The target is a bacterial protein containing a DUF4325 domain, and the sequence used here may cover only that domain. The site is a largely helical surface, edged by loops, that mixes hydrophobic side chains with polar and charged ones.

Target sequence: MIVVDKKKYKMAINETAKEVHVQVHGLIREEDAEGYMKDLQDTINKVSRREYTLVVDSTHQTPVPSKVLPQLEGAMQFYTTLGFKDILVVKPSSKIAQVQIRNVLERIVFTGKLVDKIPHSM

The binder is a nanobody, starting from this sequence: EVQLVESGGGLVQPGGSLTLSCAASGFTISSAQLAWYRQAPGKKRELVAGIETDGTTNYMDSVKGRFTISRDNAKNSVYLQMNSLRAEDTAVYYCAAFYFDFALKLYWGQGTLVTVSS

Predicted structure:
Amino acid sequence: MIVVDKKKYKMAINETAKEVHVQVHGLIREEDAEGYMKDLQDTINKVSRREYTLVVDSTHQTPVPSKVLPQLEGAMQFYTTLGFKDILVVKPSSKIAQVQIRNVLERIVFTGKLVDKIPHSM
Amino acid sequence: EVQLVESGGGLVQPGGSLTLSCAASGFTISSAQLAWYRQAPGKKRELVAGIETDGTTNYMDSVKGRFTISRDNAKNSVYLQMNSLRAEDTAVYYCAAFYFDFALKLYWGQGTLVTVSS
Repeated sequence: MIVVDKKKYKMAINETAKEVHVQVHGLIREEDAEGYMKDLQDTINKVSRREYTLVVDSTHQTPVPSKVLPQLEGAMQFYTTLGFKDILVVKPSSKIAQVQIRNVLERIVFTGKLVDKIPHSM
Repeated sequence: EVQLVESGGGLVQPGGSLTLSCAASGFTISSAQLAWYRQAPGKKRELVAGIETDGTTNYMDSVKGRFTISRDNAKNSVYLQMNSLRAEDTAVYYCAAFYFDFALKLYWGQGTLVTVSS
């Protein structure tokens, strides 16, 4: 069930698979960040997080400027604090973005997995 | 400038208790998500506990029921009460803040050492 559907991101809950999906469709800029975080908080508060997997679907993530990488690191690290059972990060289609995501995950305290595709549809 | 300063670490016997404090300056913690991490010798840093802006807490399984994270917005501080300490709790403990102002920022403290030993 899609619970947020905005131009730059979607959030969905799959109750059968026990997954929360967050899909980002490009760069979340400063003006979008507060709304994104509020929408995320509202979404994750609808589930028992210890029973759910967080799926960060970065399939459509585009490469970001080097100066933005610390913000991406912060966001990925932040996801690890939310109390989900597991965290999956889906590899971007873009090879450049894929390298960026891999390097980000290697630089942070990351306890999840990087996967080729989403495990279940939104 | 943003700073996080941990204190309260030390040597304690198994079964003992410690309270860790983290004082923040340069930003107001009321709008931040806060966490405690730890890193034992030879191991990777790991999340211990988190507390969200709405007060929602989460804990790693091995500390649940023994550790309590709390925040005091008036003192701009976050705490970790550690009870029933075990040898495997020996680590450097780090305070972390995820601050949402214009962009998501991650700040780390310098760490405070906790040693649980007979």

Both chains are numbered sequentially, with no antibody numbering scheme. All structures and outcomes are computed, so they are plausible estimates and not measurements. Each round makes one replacement in the binder, working from the best design so far, and only predicted improvements are carried forward.

With valine in place of Phe98, a CDR3 residue resting on the target's Gln77, Phe78 and Thr81, would the binder lose grip? Yes, its predicted grip loosens greatly. Of those partners, valine reaches only Phe78. It is probably too short to fill the ring's space, and new framework contacts do not compensate.

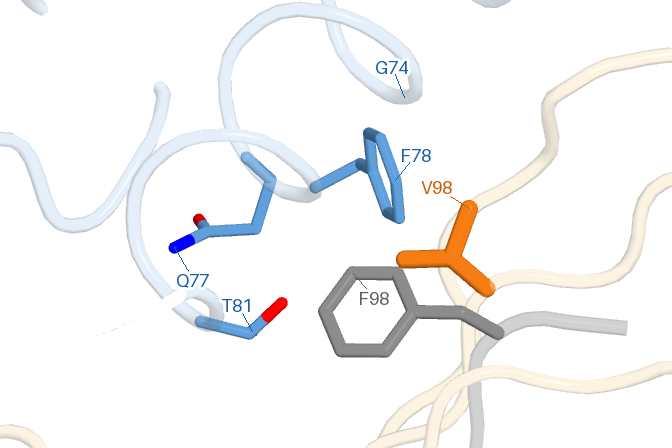
Valine (orange) in place of Phe98 (gray), with the target's Gln77, Phe78 and Thr81 in blue. Dashes in these pictures mark polar contacts in a single prediction; the discussion ignores those that don't recur across predictions.

Gln33, in CDR1, lies against the target's Phe78. Does isoleucine in its place give better affinity? No, predicted affinity is far poorer, and the binder has no reliable placement. The position may need a polar or unbranched side chain, though no contacts are available to confirm this.

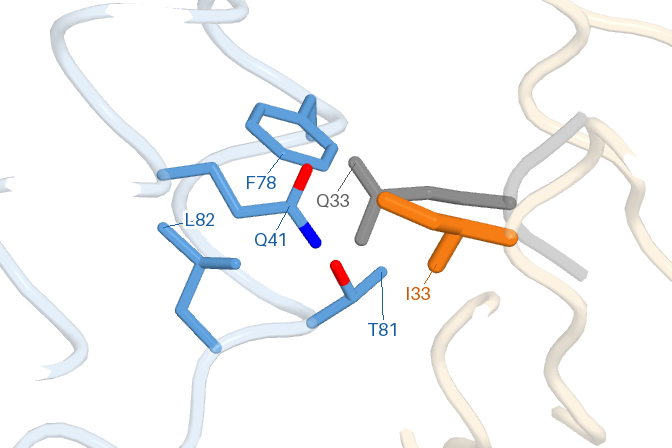
Isoleucine in place of Gln33, with the target's Gln41, Phe78, Thr81 and Leu82.

Is aspartate in place of Phe102, which leans from CDR3 onto the target's Glu30, an improvement or a regression? A predicted improvement, and it is kept. Aspartate puts a negative charge near the equally negative Glu30, which hardly explains the gain. The benefit may be indirect, since the binder's Leu104 now reaches the target's Met37.

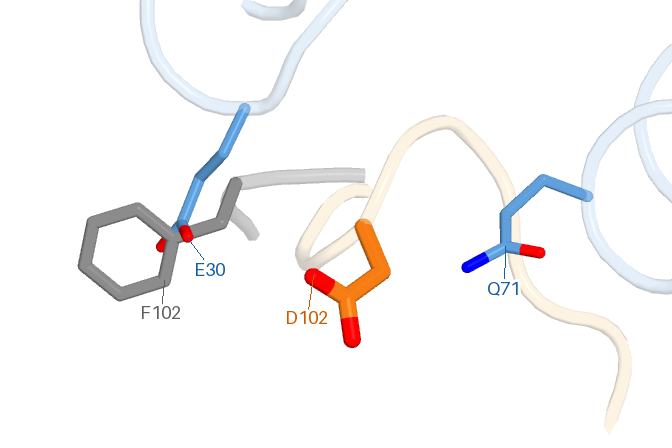
Aspartate in place of Phe102, with the old binder overlaid on the new pose and the target's Glu30 and Gln71 shown.

Thr53, in CDR2, hydrogen-bonds to the target's Gln41. Would asparagine in its place loosen the grip? No, the modelled grip tightens greatly, and this replacement is carried forward. Asparagine keeps the same bond, while the binder's Phe98, Asp102 and Lys105 gain contacts with the target's Gly74, Gln71 and Pro70, respectively. Its longer reach may let CDR3 settle more closely.

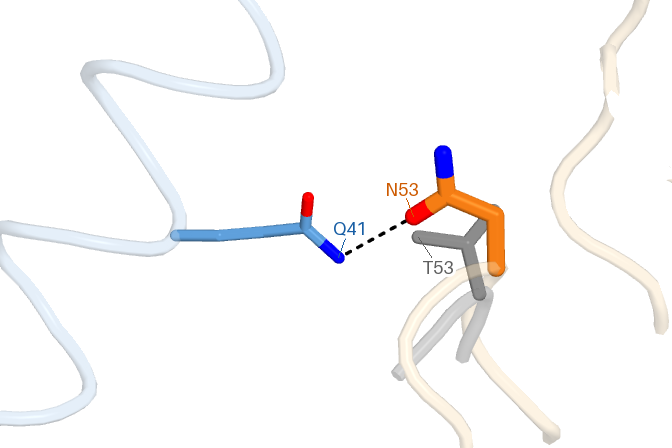
Asparagine in place of Thr53, with the target's Gln41.

Asp102 now sits near the target's Glu30 and hydrogen-bonds to its Gln71. Does glycine in its place give better affinity than the best design so far has? No, predicted affinity is poorer. Glycine removes the charge conflict but loses the bond and only grazes Glu30, while nearby packing rearranges. The loop may become too flexible.

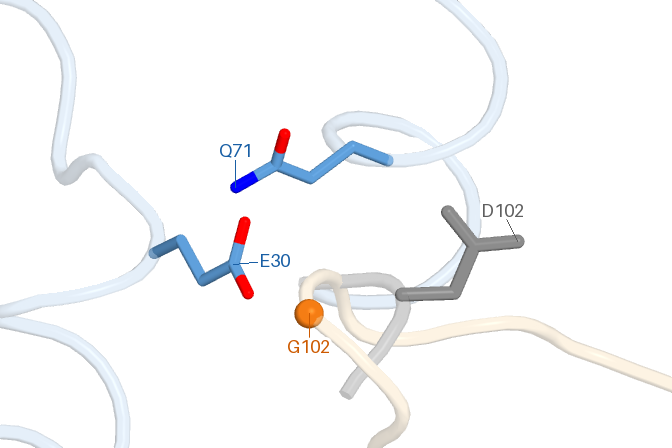
Glycine in place of Asp102, with the target's Glu30 and Gln71.

Asn58, in CDR2, hydrogen-bonds to the target's backbone at Thr81 and Leu82 and nestles against its Leu82 and Gly83. Is threonine in its place an improvement or a regression? A large regression in predicted binding. Only the Gly83 contact survives here, and some CDR3 contacts go too. Threonine's hydroxyl probably cannot reach the backbone as the amide does.

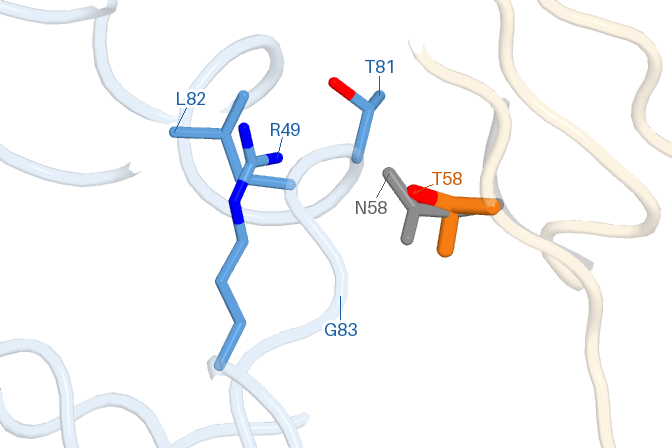
Threonine in place of Asn58, with the target's Thr81, Leu82 and Gly83.

Would the binder lose grip with aspartate in place of Leu104, a CDR3 residue touching the target's Met37 and Ala75? Yes, its computed grip is far looser, and no dependable pose emerges. The likely cause is the cost of stripping water from a charge to bury it in a hydrophobic patch.

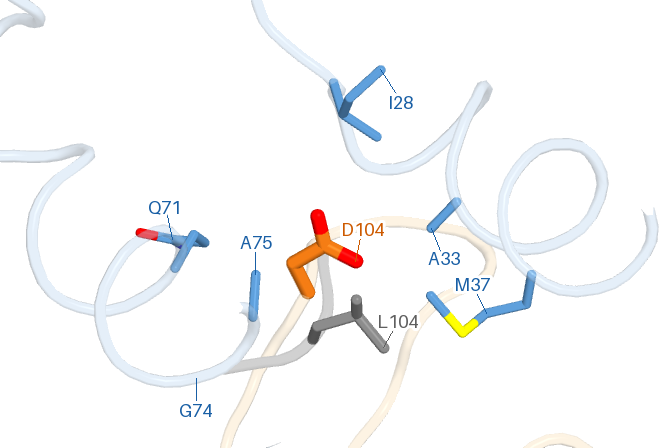
Aspartate in place of Leu104, overlaid on the earlier design's pose, with the target's Ala33, Met37 and Ala75.

Does arginine in place of Asp101, a CDR3 residue that just brushes the target's Glu30, improve affinity? No, predicted affinity is about equal, so aspartate stays. Arginine forms a salt bridge with the target's Glu34, while the binder's Asp102 loses its bond to the target's Gln71. These changes may cancel, or both may count for little.

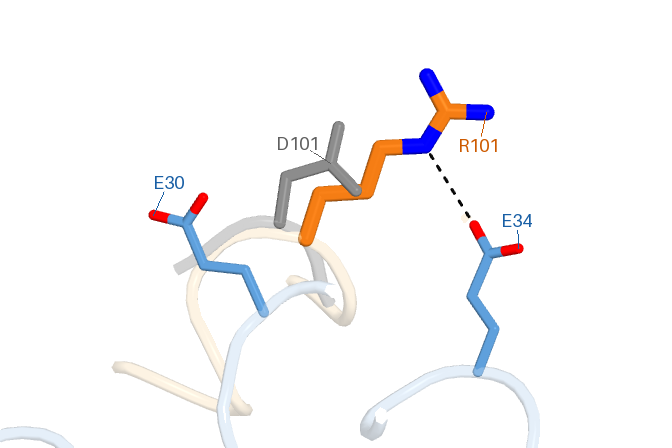
Arginine in place of Asp101, with the target's Glu30 and Glu34.

Glu52, in CDR2, hydrogen-bonds to the target's Gln41 and forms a salt bridge with its Arg49. Is phenylalanine in its place a step forward or back? A long step back in predicted binding, with the binder's position left uncertain. A nonpolar ring can supply neither interaction, which probably accounts for the loss.

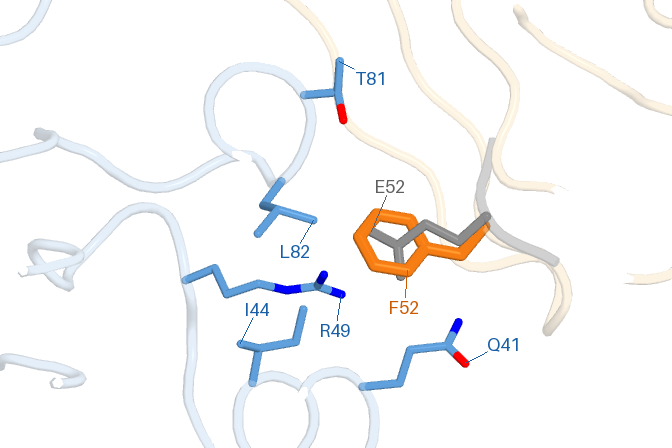
Phenylalanine in place of Glu52, with the target's Gln41, Arg49 and Leu82.

Would histidine in place of Asn53, which hydrogen-bonds to the target's Gln41, cost the binder grip? Yes, the predicted grip loosens. Histidine touches Gln41 without bonding to it, and CDR3 loses contacts with the target's Gly74 and Gln71. The ring seems unable to present its polar atoms where the amide does.

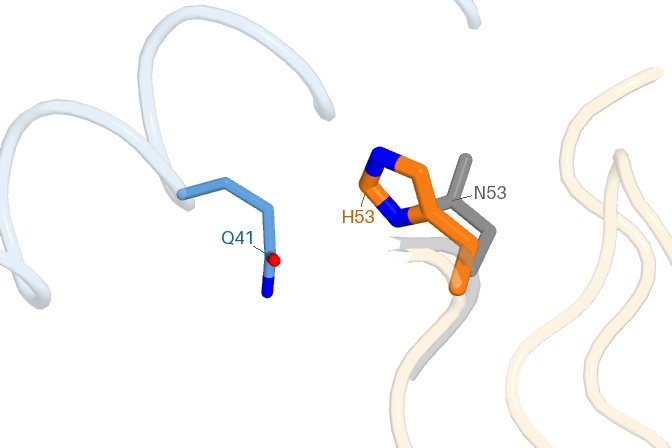
Histidine in place of Asn53, with the target's Gln41.

Phe100, in CDR3, lies across the target's Glu34 and Met37. Does tyrosine in its place give better affinity? No, computed affinity is poorer, although tyrosine touches the same residues. The bond from the binder's Asp102 to the target's Gln71 disappears, but it also does so in the Arg101 variant at no net cost, so the contacts leave this result unexplained.

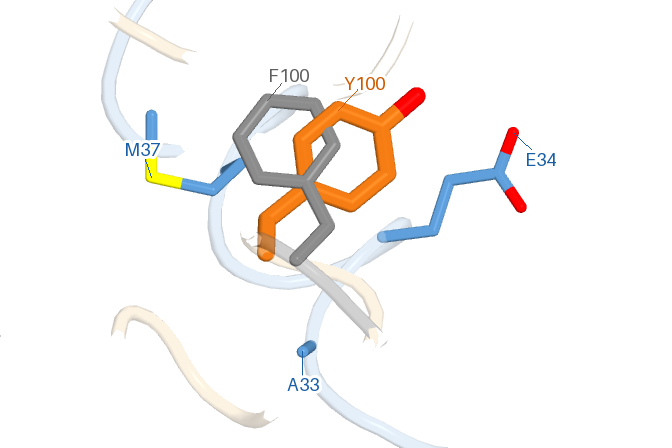
Tyrosine in place of Phe100, with the target's Ala33, Glu34 and Met37.

Is tyrosine in place of Asn58, whose amide holds the target's backbone at Thr81 and Leu82, an improvement or a regression? A large predicted regression, with no convincing arrangement of the complex. The bulky ring probably cannot fit where the small amide approaches the backbone so closely.

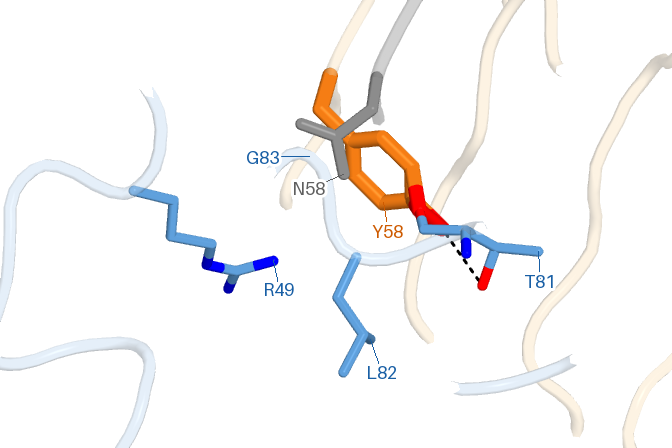
Tyrosine in place of Asn58, with the target's Arg49, Thr81, Leu82 and Gly83.

With histidine in place of Asn58, facing that same stretch of target backbone, would the binder lose grip? Yes, its modelled grip loosens. Histidine keeps the bond to the target's Leu82 and adds one to its Arg49, but loses the one to its Thr81. The binder's Glu52 also lets go of the target's Gln41. Retaining part of the backbone bonding may explain why histidine costs less than threonine or tyrosine.

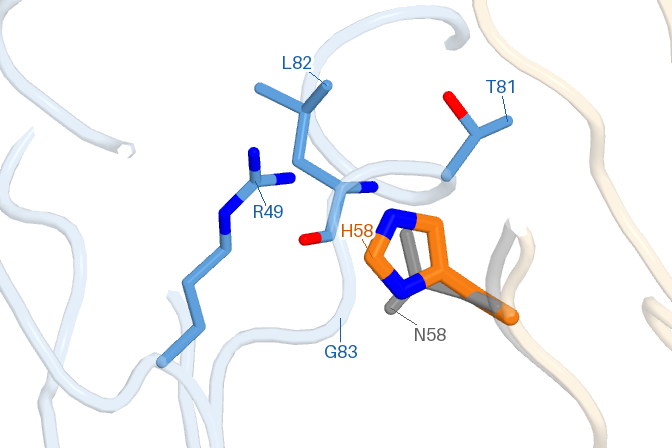
Histidine in place of Asn58, with the target's Arg49, Thr81, Leu82 and Gly83.

Does arginine in place of Lys105, a CDR3 residue resting on the target's Pro70, raise affinity? No, expected affinity is about the same, and lysine stays. Arginine makes the same contact, suggesting that either long side chain can lie along the proline ring.

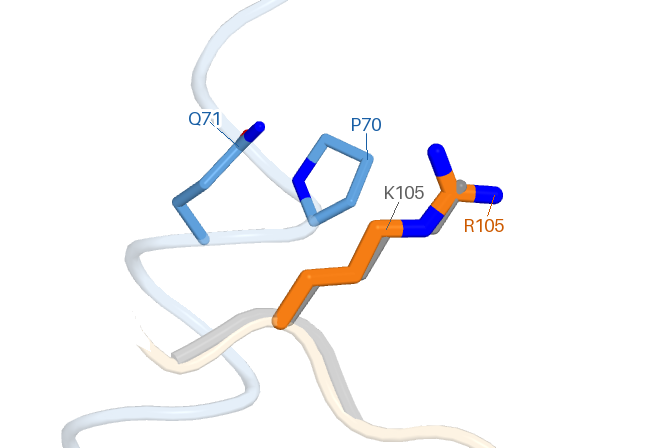
Arginine in place of Lys105, with the target's Pro70 and Gln71.

Is proline in place of Asn53, a hydrogen-bond partner of the target's Gln41, a gain or a loss for binding? A large predicted loss. Proline makes no lasting contact with the target, and the binder's Asn58 loses its bond to the target's Leu82. New bonds from the binder's Gln33 to the target's Thr81 do not make up for this. Proline cannot donate a hydrogen bond and may also distort CDR2.

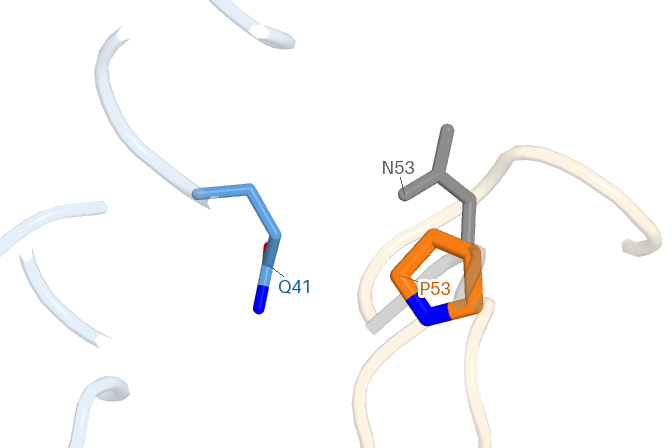
Proline in place of Asn53, with the target's Gln41.

Would arginine in place of Glu52, which pairs with the target's Gln41 and Arg49, weaken the grip? Yes, the predicted grip is far weaker, and the binder finds no trustworthy pose. Reversing the charge probably turns attraction to Arg49 into repulsion. Together with the phenylalanine result, this points to a need for the acidic group.

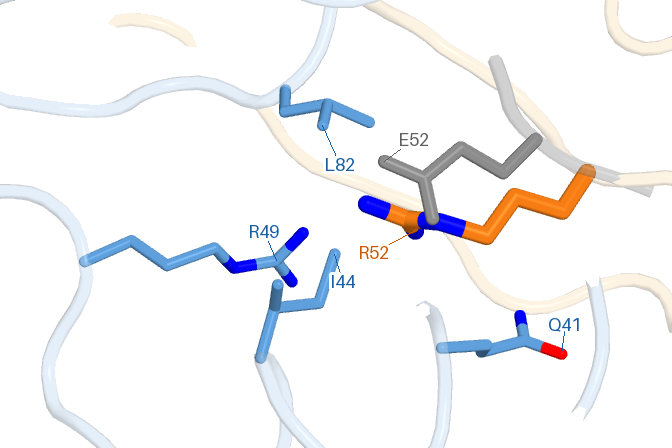
Arginine in place of Glu52, with the target's Gln41, Ile44, Arg49 and Leu82.

Does phenylalanine in place of Leu104, which sits against the target's Met37 and Ala75, give better affinity? Yes, predicted affinity is better, and this becomes the best design so far. The ring keeps both partners and also reaches the target's Ala33, Tyr36 and Phe78. It appears to fill a hydrophobic hollow more completely, which fits the poor showing of aspartate here.

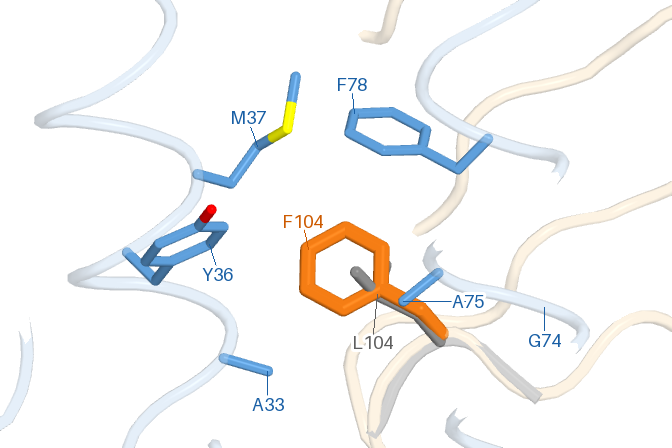
Phenylalanine in place of Leu104, with the target's Ala33, Tyr36, Met37, Ala75 and Phe78.

The binder's Asp101 now lies near a like charge, the target's Glu34. Is asparagine in its place an improvement or a regression? Neither: predicted binding is on par, and aspartate remains. Asparagine only skims the target's Glu30 and Glu34. Any repulsion it relieves is probably weak, perhaps because water screens the charges.

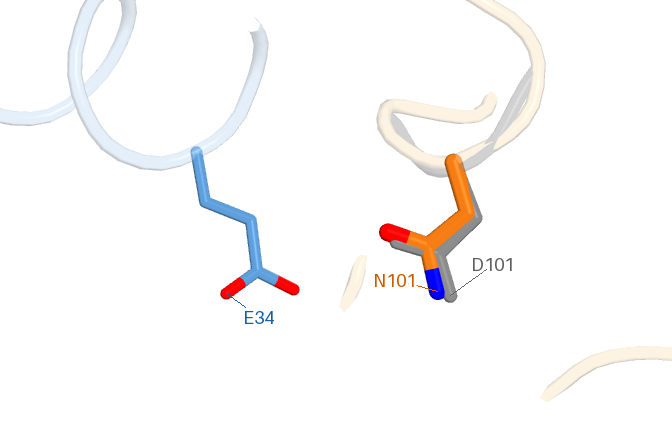
Asparagine in place of Asp101, with the target's Glu34.

Would the binder lose grip with threonine in place of Ala103, a CDR3 residue touching the target's Glu30 and Gln71? Yes, its computed grip loosens. Threonine keeps those contacts, hydrogen-bonds to Gln71 and reaches the target's Arg29, but the binder's Phe98 and Lys105 come away from the target's Gly74 and Pro70. The branched side chain may gain its local contacts by nudging the rest of the loop out of position.

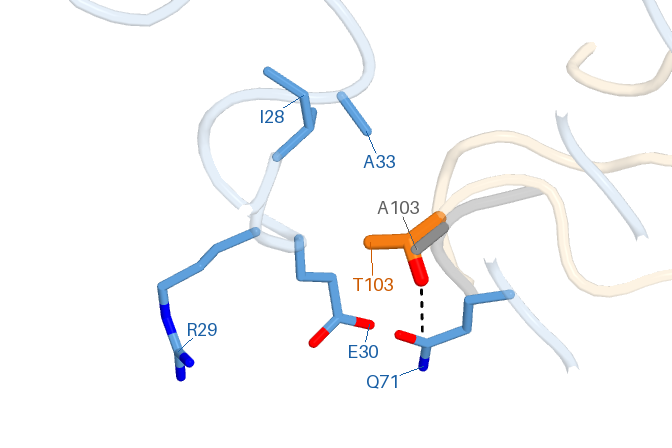
Threonine in place of Ala103, with the target's Arg29, Glu30 and Gln71.

Which design comes out best overall? The one with asparagine in place of Thr53, aspartate in place of Phe102 and phenylalanine in place of Leu104, which is predicted to bind far better than the starting nanobody and has a confidently modelled interface.

Its sequence is: EVQLVESGGGLVQPGGSLTLSCAASGFTISSAQLAWYRQAPGKKRELVAGIENDGTTNYMDSVKGRFTISRDNAKNSVYLQMNSLRAEDTAVYYCAAFYFDDAFKLYWGQGTLVTVSS

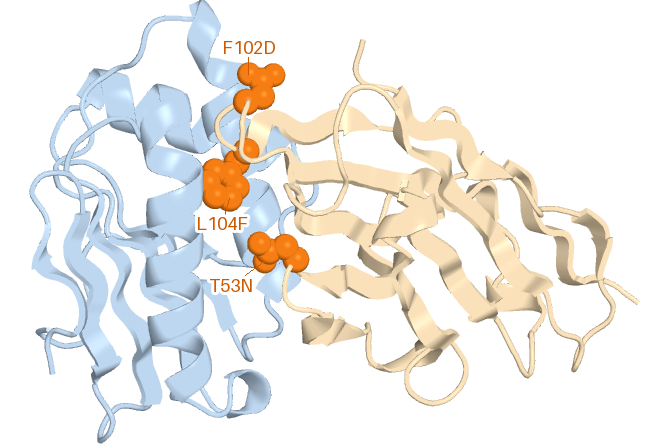
The whole final complex, with the target pale blue, the binder pale orange and the side chains that differ from the start as orange spheres.

What, then, does this target want from a binder? In CDR3, the predictions favor large hydrophobic side chains: Phe98 against the target's Gln77, Phe78 and Thr81, Phe104 in the hollow around its Met37 and Ala75, and phenylalanine over tyrosine at binder position 100. In CDR2 they favor well-placed polar groups: Glu52 for the target's Arg49 and Gln41, Asn53 for that same Gln41, and Asn58 for the target's backbone at Thr81 and Leu82. In CDR1, glutamine is preferred to isoleucine at position 33.

Binder positions 101 and 105 tolerate the replacements tried, while position 102 does better with aspartate than with phenylalanine or glycine, despite the acidic target residue nearby. The predictions argue against shrinking the binder's Phe98, putting an acid at 104, enlarging Ala103, giving up the negative charge at 52, or trading the amides at 53 and 58 for rings or threonine. They also suggest judging an added hydrogen bond or salt bridge by what happens to the rest of the interface.